The starting design is a 70-residue minibinder of three helices, set against a PadR N-terminal domain-containing transcription regulator from unclassified Theionarchaea.

Target sequence: MEGTEFLLLLIGSLEGTIEGEARLQKLTFLATAEYKIQLPFEFARSSYGPYSGEIQYSLKEMESAGLLKEEAEEYISIFTLTEEGKREFNKIKRKFPSENERINNLIERFGRKRIHDILSYIYGRYMKPREEDVIAHDVS

Starting binder: DDDEEELAFFERAAPEIAAEGELGEKFRELLTRWMEARAAGNREEIEKLEQMLFDVLEEVARRRWERRRQ

Predicted structure:
């Protein structure tokens, strides 16, 4: 599925709003790594977990299409679907019923977890920490 | 204690991103406010600052990703 289709499903399934790019990035990593959704995002290993700048490209594409808006409160980005974005979410939901079910399972398990706990899970299972990684001491 | 593990994580992150200039300075400011909120038992402020701290780290990751593409 395309990156924008996935982000419509994820944000729409979170009641149309997600707070924080860190949460968006880590949930998207788990969608691919744990829930086996085929996505076009390449993740780089950062000192603070997996990161894909390609997610930002998809978010800007959605904003340009009038599907999403980004607001900032201090250092928290808030991504909210527009009314058109909600209509597109409902179409994409019907187009990808299997992926929608997997995203609902992802959200049930991880959607409200503290970011530190999500990172610890990712490093314990998918990204063995290097000594230079900041998270390395939190998983022990 | 989960809060102690998270404090240790932020304390390790602070010097690692000191080279990022004003993002590093902002992270330390937010961390000070986070510790004050913990001492005051202000759970809503703790959660808000926690999200801010992680999003600063995400911005550092974004800047590093952009530099690697150049």
């Amino acid at each position: 599925m395309e990156g924008t289709e996935f982000l419509l499903l994820l944000i729409g399934s979170l009641e149309g709003t997600i707070e924080g790019e860190a949460r968006l990035q880590k949930l998207t990593f788990l969608a691919t790594a744990e829930y086996k959704i085929q996505l076009p995002f390449e993740f780089a290993r950062s000192s603070y977990g997996p990161y894909s700048g390609e997610i930002q490209y998809s978010l800007k594409e959605m904003e340009s299409a009038g599907l999403l808006k980004e607001e900032a409160e201090e250092y928290i980005s808030i991504f909210t679907l527009t009314e058109e974005g909600k209509r597109e979410f409902n179409k994409i939901k019907r187009k990808f019923p299997s992926e929608n079910e997997r995203i609902n399972n992802l959200i049930e398990r991880f959607g409200r977890k503290r970011i530190h706990d999500i990172l610890s899970y990712i490093y314990g299972r998918y990204m063995k920490p290097r000594e230079e990684d900041v998270i390395a001491h939190d998983v022990s | 204690d989960d809060d102690e593990e998270e404090l240790a994580f932020f304390e390790r992150a602070a010097p690692e991103i000191a080279a990022e200039g004003e993002l590093g300075e902002k992270f330390r400011e937010l961390l000070t406010r986070w510790m004050e909120a913990r001492a005051a038992g202000n759970r809503e402020e703790i959660e808000k600052l926690e999200q801010m701290l992680f999003d600063v780290l995400e911005e550092v990751a974004r800047r590093r990703w952009e530099r690697r593409r150049q």

Helix 3 supplies most of the interface. Its F54 rests against target I115, H116 and L119, D55 hydrogen-bonds to the target backbone at E21, A22 and S77, and its later turns cover target Y48 and Y51. Helix 1 brings acidic side chains to target R114 and places F9 against target H116, V134 and I135, while helix 2 meets target E74 and Y75.

Residues below belong to the binder unless marked as the target's, and the template is the best design so far. All structures and outcomes come from computer predictions of the interface, not from measurements.

## Mutant 1: D2I/K26H/V60T

With D2I/K26H/V60T included, the binder is predicted to track the template closely. H26 stays against target Y75 and adds a hydrogen bond to it, whereas the more polar T60 loosens valine's contact with target Y48. Position 2 only grazes target R114 either way. Small gains and losses may cancel, and the template is unchanged.

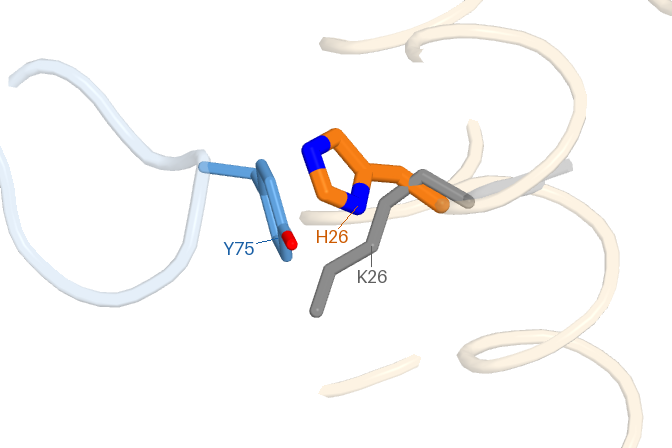
K26H beside target Y75, with the old side chain in gray, the new one in orange and the target in blue. These views use one predicted model apiece and draw its polar contacts as dashes; the text follows the consensus of the predictions, so the two can differ.

## Mutant 2: A13Y/R33I/R62Q

One would expect A13Y/R33I/R62Q to bind more weakly than the template. Y13 reaches target S47 and Y48, and Q62 hydrogen-bonds to target Y51. However, I33 gives up the salt bridge to target E74, and E16 and I17 lose their contacts with target Y48. The new interactions apparently do not repay these losses.

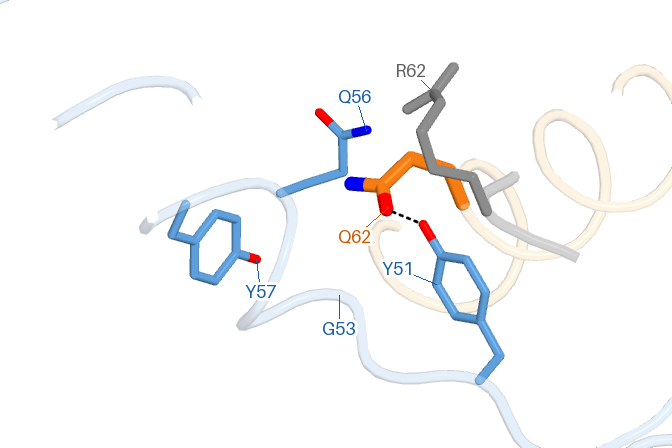
R62Q with target Y51, G53, Q56 and Y57.

## Mutant 3: K26R/E58Q

According to the prediction, K26R/E58Q binds worse than the template. R26 lies against target Y75 as the lysine did. Neutral Q58 reduces a salt bridge with the target's own K26 to a hydrogen bond and leaves target E21 and Y51. That poorer fit may matter, though the two swaps cannot be separated.

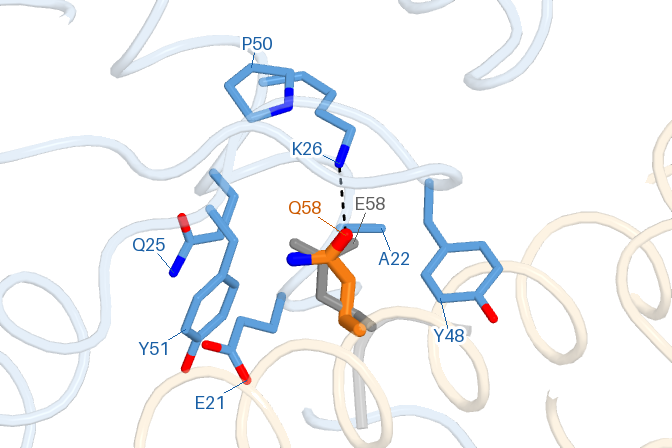
E58Q among target E21, A22, Q25, K26 and Y51.

## Mutant 4: D1S/E58T/E59R

With D1S/E58T/E59R in place, the binder is predicted to outbind the template. Compact T58 gives up the salt bridge to target K26 but keeps touching target E21, A22 and Y51. R59 reaches target Y75, where E59 had no lasting contact, and position 1 remains free. R62 also gains a salt bridge to target E21, perhaps helped by the removal of nearby negative charge. All three swaps enter the template.

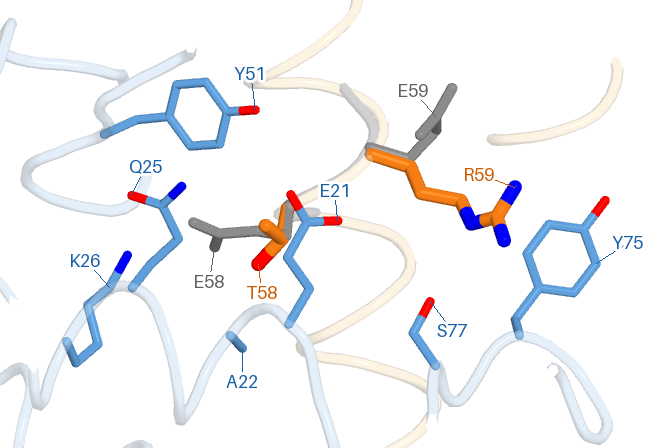
E58T and E59R with target E21, A22, K26, Y51 and Y75.

## Mutant 5: R12Q/L57R

One would expect R12Q/L57R to bind far more weakly than the template. Q12 loses the contact with target H137. R57 stays on target Y48 and bonds to the backbone of target S47, but E16 and I17 both let go of that tyrosine. A long, charged side chain in leucine's place may disturb the packing around the ring.

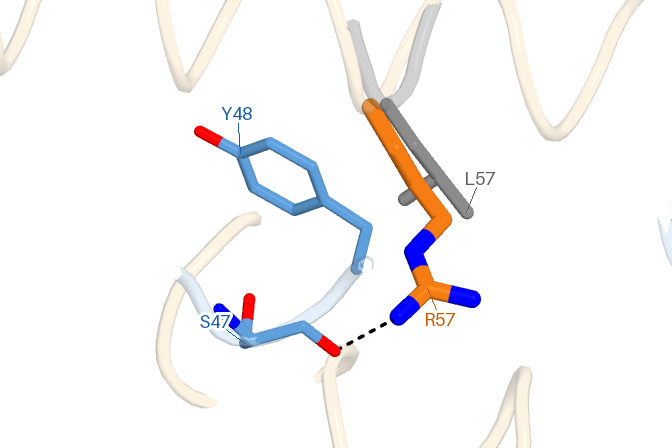
L57R beside target S47 and Y48.

## Mutant 6: F9K/A61Y

The prediction has F9K/A61Y binding far worse than the template. K9 abandons phenylalanine's contacts with target H116, L119, V134 and I135, making only a backbone hydrogen bond to target Y48. Y61 keeps target Y51 and reaches target S46 and S47, while E16 and I17 lose target Y48. Uncovering a hydrophobic patch and crowding the neighboring loop could both contribute.

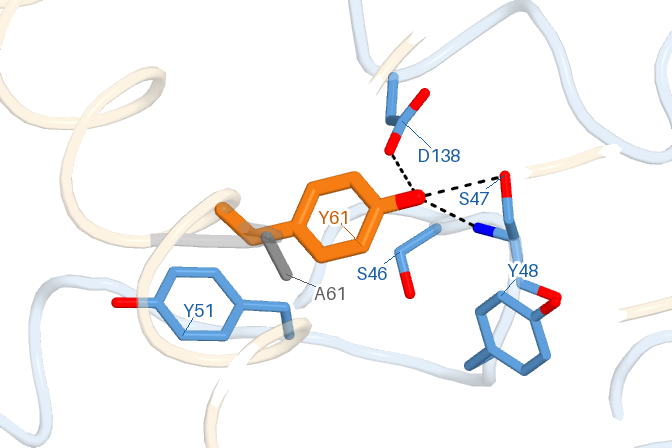
A61Y with target S46, S47, Y48 and Y51.

## Mutant 7: F9Y/L23I

When it carries F9Y/L23I, the binder is expected to underperform the template. Y9 retains target L119 and V134 but loses target H116 and I135, and I23 drops leucine's contact with target Y75. Even an added hydroxyl may suit the largely nonpolar patch poorly, although L23I could share the cost.

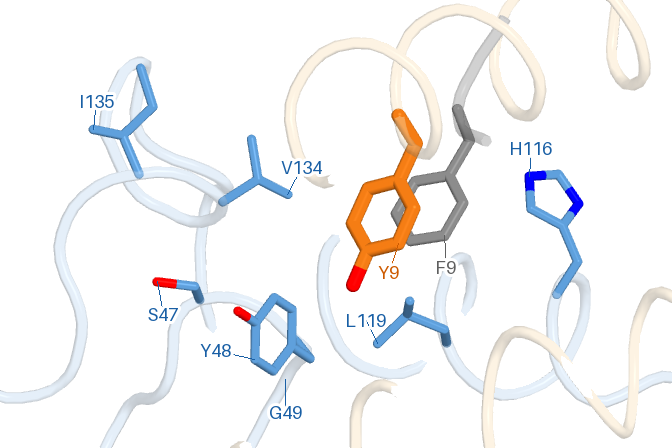
F9Y with target H116, L119, V134 and I135.

## Mutant 8: F9W/R62M/R64K

One would expect weaker binding from F9W/R62M/R64K than from the template. W9 settles against target S47, Y48 and Y123 instead of phenylalanine's patch, suggesting that the larger ring does not fit there. M62 lies along target Y51, G53, Q56 and Y57 but cannot keep the salt bridge to target E21. K64 loses only glancing contacts.

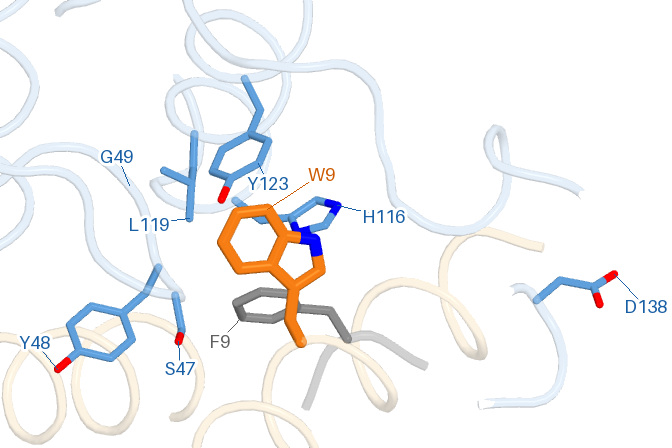
F9W among target S47, Y48, H116, L119 and Y123.

## Mutant 9: E16V/R59T

According to the prediction, E16V/R59T binds less well than the template. Valine cannot make glutamate's hydrogen bond to target Y48, and the short T59 no longer reaches target Y75. Each swap removes a hold on a target tyrosine, so either could explain the decline.

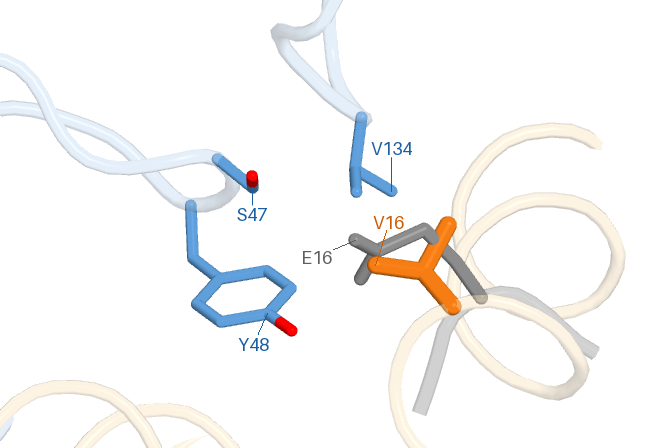
E16V with target S47, Y48 and V134.

## Mutant 10: E6V/A61D

With E6V/A61D included, the binder is predicted to bind more tightly than the template. V6 trades a salt bridge with target R114 for close packing and still touches target H116. D61 extends alanine's contact with target Y51 to target S46 and Y48, plausibly a good match for this hydroxyl-rich loop. Meanwhile, S1 gains hydrogen bonds to target R114, H116 and D117. Neither swap can be credited alone, and both enter the template.

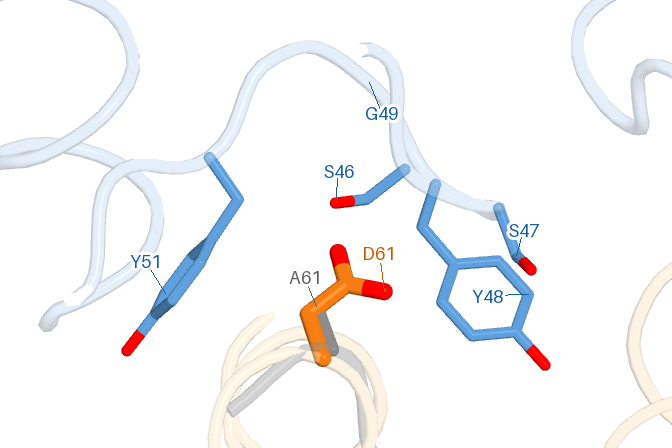
A61D beside target S46, S47, Y48 and Y51.

## Mutant 11: E50Q/L57F

One would expect E50Q/L57F to hold the target more weakly than the template does. Q50 loses the salt bridge to target R114, while F57 meets target Y48 as leucine did and finds no new partner. D2 pairs with target R114, but S1 loses hydrogen bonds in that region. The missing charge at position 50 is a plausible cause.

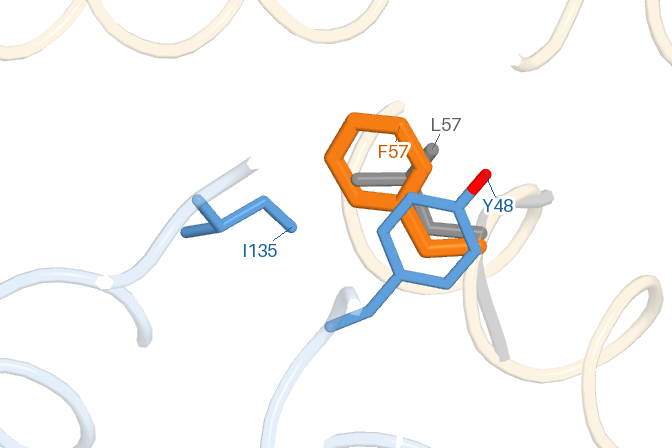
L57F with target Y48 and I135.

## Mutant 12: L30I/I46V

As modelled, L30I/I46V binds about as well as the template. I30 loses leucine's contact with target Y75, and position 46 only brushes target R114 before and after. The L30 contact therefore seems dispensable, but neither swap is kept.

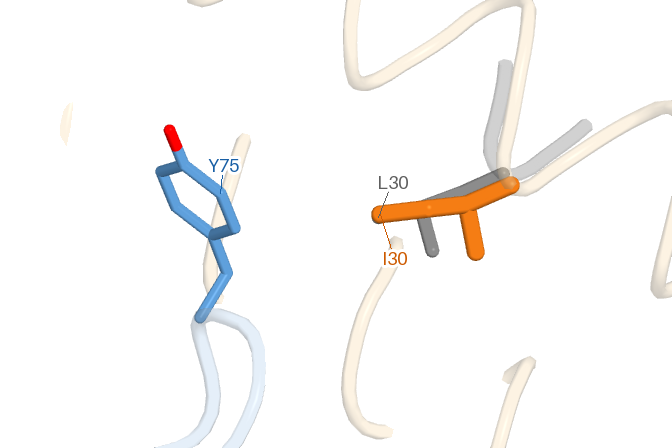
L30I near target Y75.

## Mutant 13: F9R/V56L/T58I

With F9R/V56L/T58I present, the binder is predicted to fall short of the template. L56 preserves the contact with target Y75, and I58 adds target Q25 to threonine's partners. R9, however, leaves target H116, V134 and I135 for target L119 alone, and S1 loses its bonds to target R114 and D117. Replacing the nonpolar ring with a charge seems the likeliest liability.

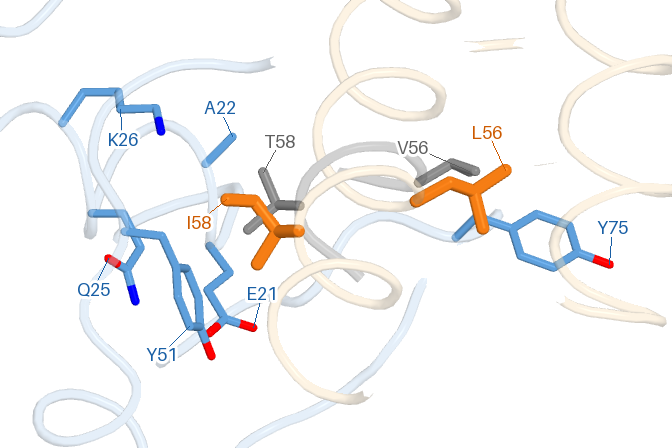
T58I and V56L with target E21, A22, Q25, Y51 and Y75.

## Mutant 14: E50Q/D61M/R69L

One would expect E50Q/D61M/R69L to bind less tightly than the template. M61 touches the same target residues as aspartate, and L69 merely skims target Y57. The clearer changes lie around target R114, which loses its salt bridge from position 50 and its hydrogen bond from S1, again suggesting that the acid is useful.

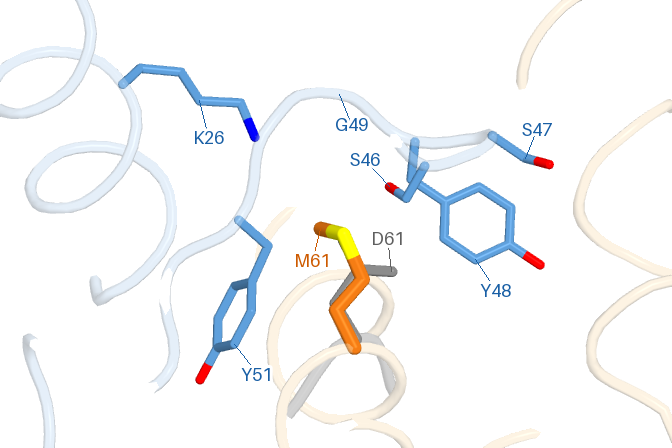
D61M with target S46, Y48 and Y51.

## Mutant 15: R43A/Q51M/F54M

According to the prediction, R43A/Q51M/F54M binds worse than the template. A43 removes a positive charge near target R114, and M51 adds target I115 to its contact with target I76, both seemingly helpful. Yet M54 loses target H116, and S1 sheds hydrogen bonds nearby. Flexible methionine may be a poor substitute for a flat ring.

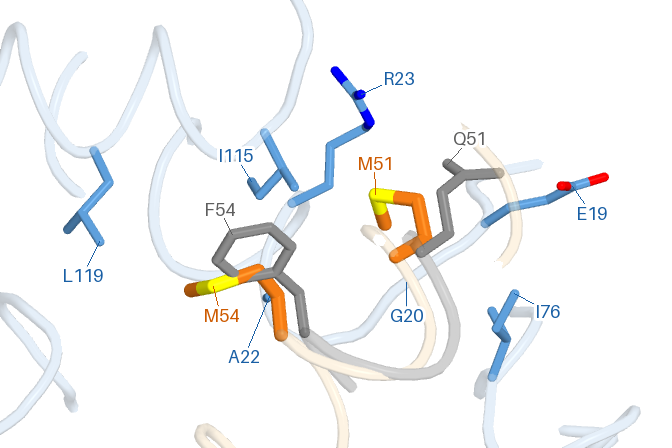
F54M and Q51M with target I76, I115 and L119.

## Mutant 16: E50I/F54L

Carrying E50I/F54L, the binder is expected to underperform the template. I50 touches target H116 but forfeits the salt bridge to target R114, and the smaller L54 no longer reaches target L119. S1 again loses hydrogen bonds. E47 picks up a salt bridge to target R114, apparently without making up the difference.

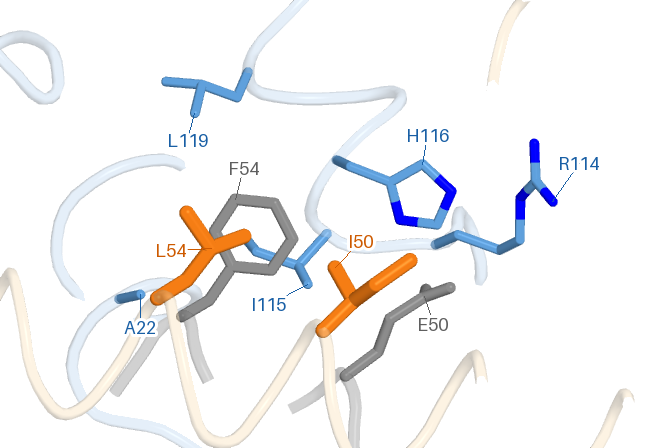
F54L and E50I with target R114, I115, H116 and L119.

## What the target wants from a binder

The best design is mutant 10, which carries D1S/E6V/E58T/E59R/A61D. It is predicted to bind better than the start, with a confidently modelled interface.

Final binder: SDDEEVLAFFERAAPEIAAEGELGEKFRELLTRWMEARAAGNREEIEKLEQMLFDVLTRVDRRRWERRRQ

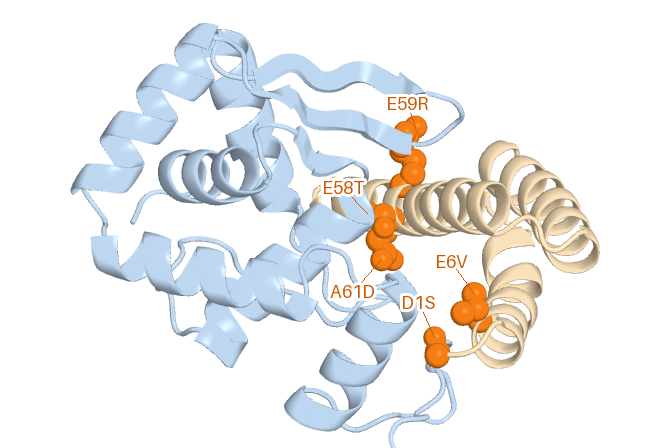
The final complex, with the target in pale blue, the binder in pale orange and the side chains that differ from the start as orange spheres.

The predictions favor phenylalanine at positions 9 and 54, covering the mostly nonpolar surface of target I115, H116, L119, V134 and I135. They also favor complementary charges, with E50 facing target R114 and R62 facing target E21. Every mutant that replaces one of these four fares worse, although each includes other swaps, so the individual roles remain inferences. D55 appears to anchor helix 3 to the target backbone, but is never varied.

Around target Y48 and Y51, the favored arrangement combines a hydrogen bond from E16, a nonpolar L57 and compact polar residues, T58 and D61. Near target R114 and H116, it has a small hydrophobic V6 and a hydrogen-bonding S1. Not every salt bridge is needed, since those from positions 6 and 58 disappear in improved designs.

The predictions argue against a charge or a larger ring at position 9, bulkier side chains at 57 and 61, and the loss of the acid at 50 or the ring at 54. They favor adding contacts while keeping these central ones in place.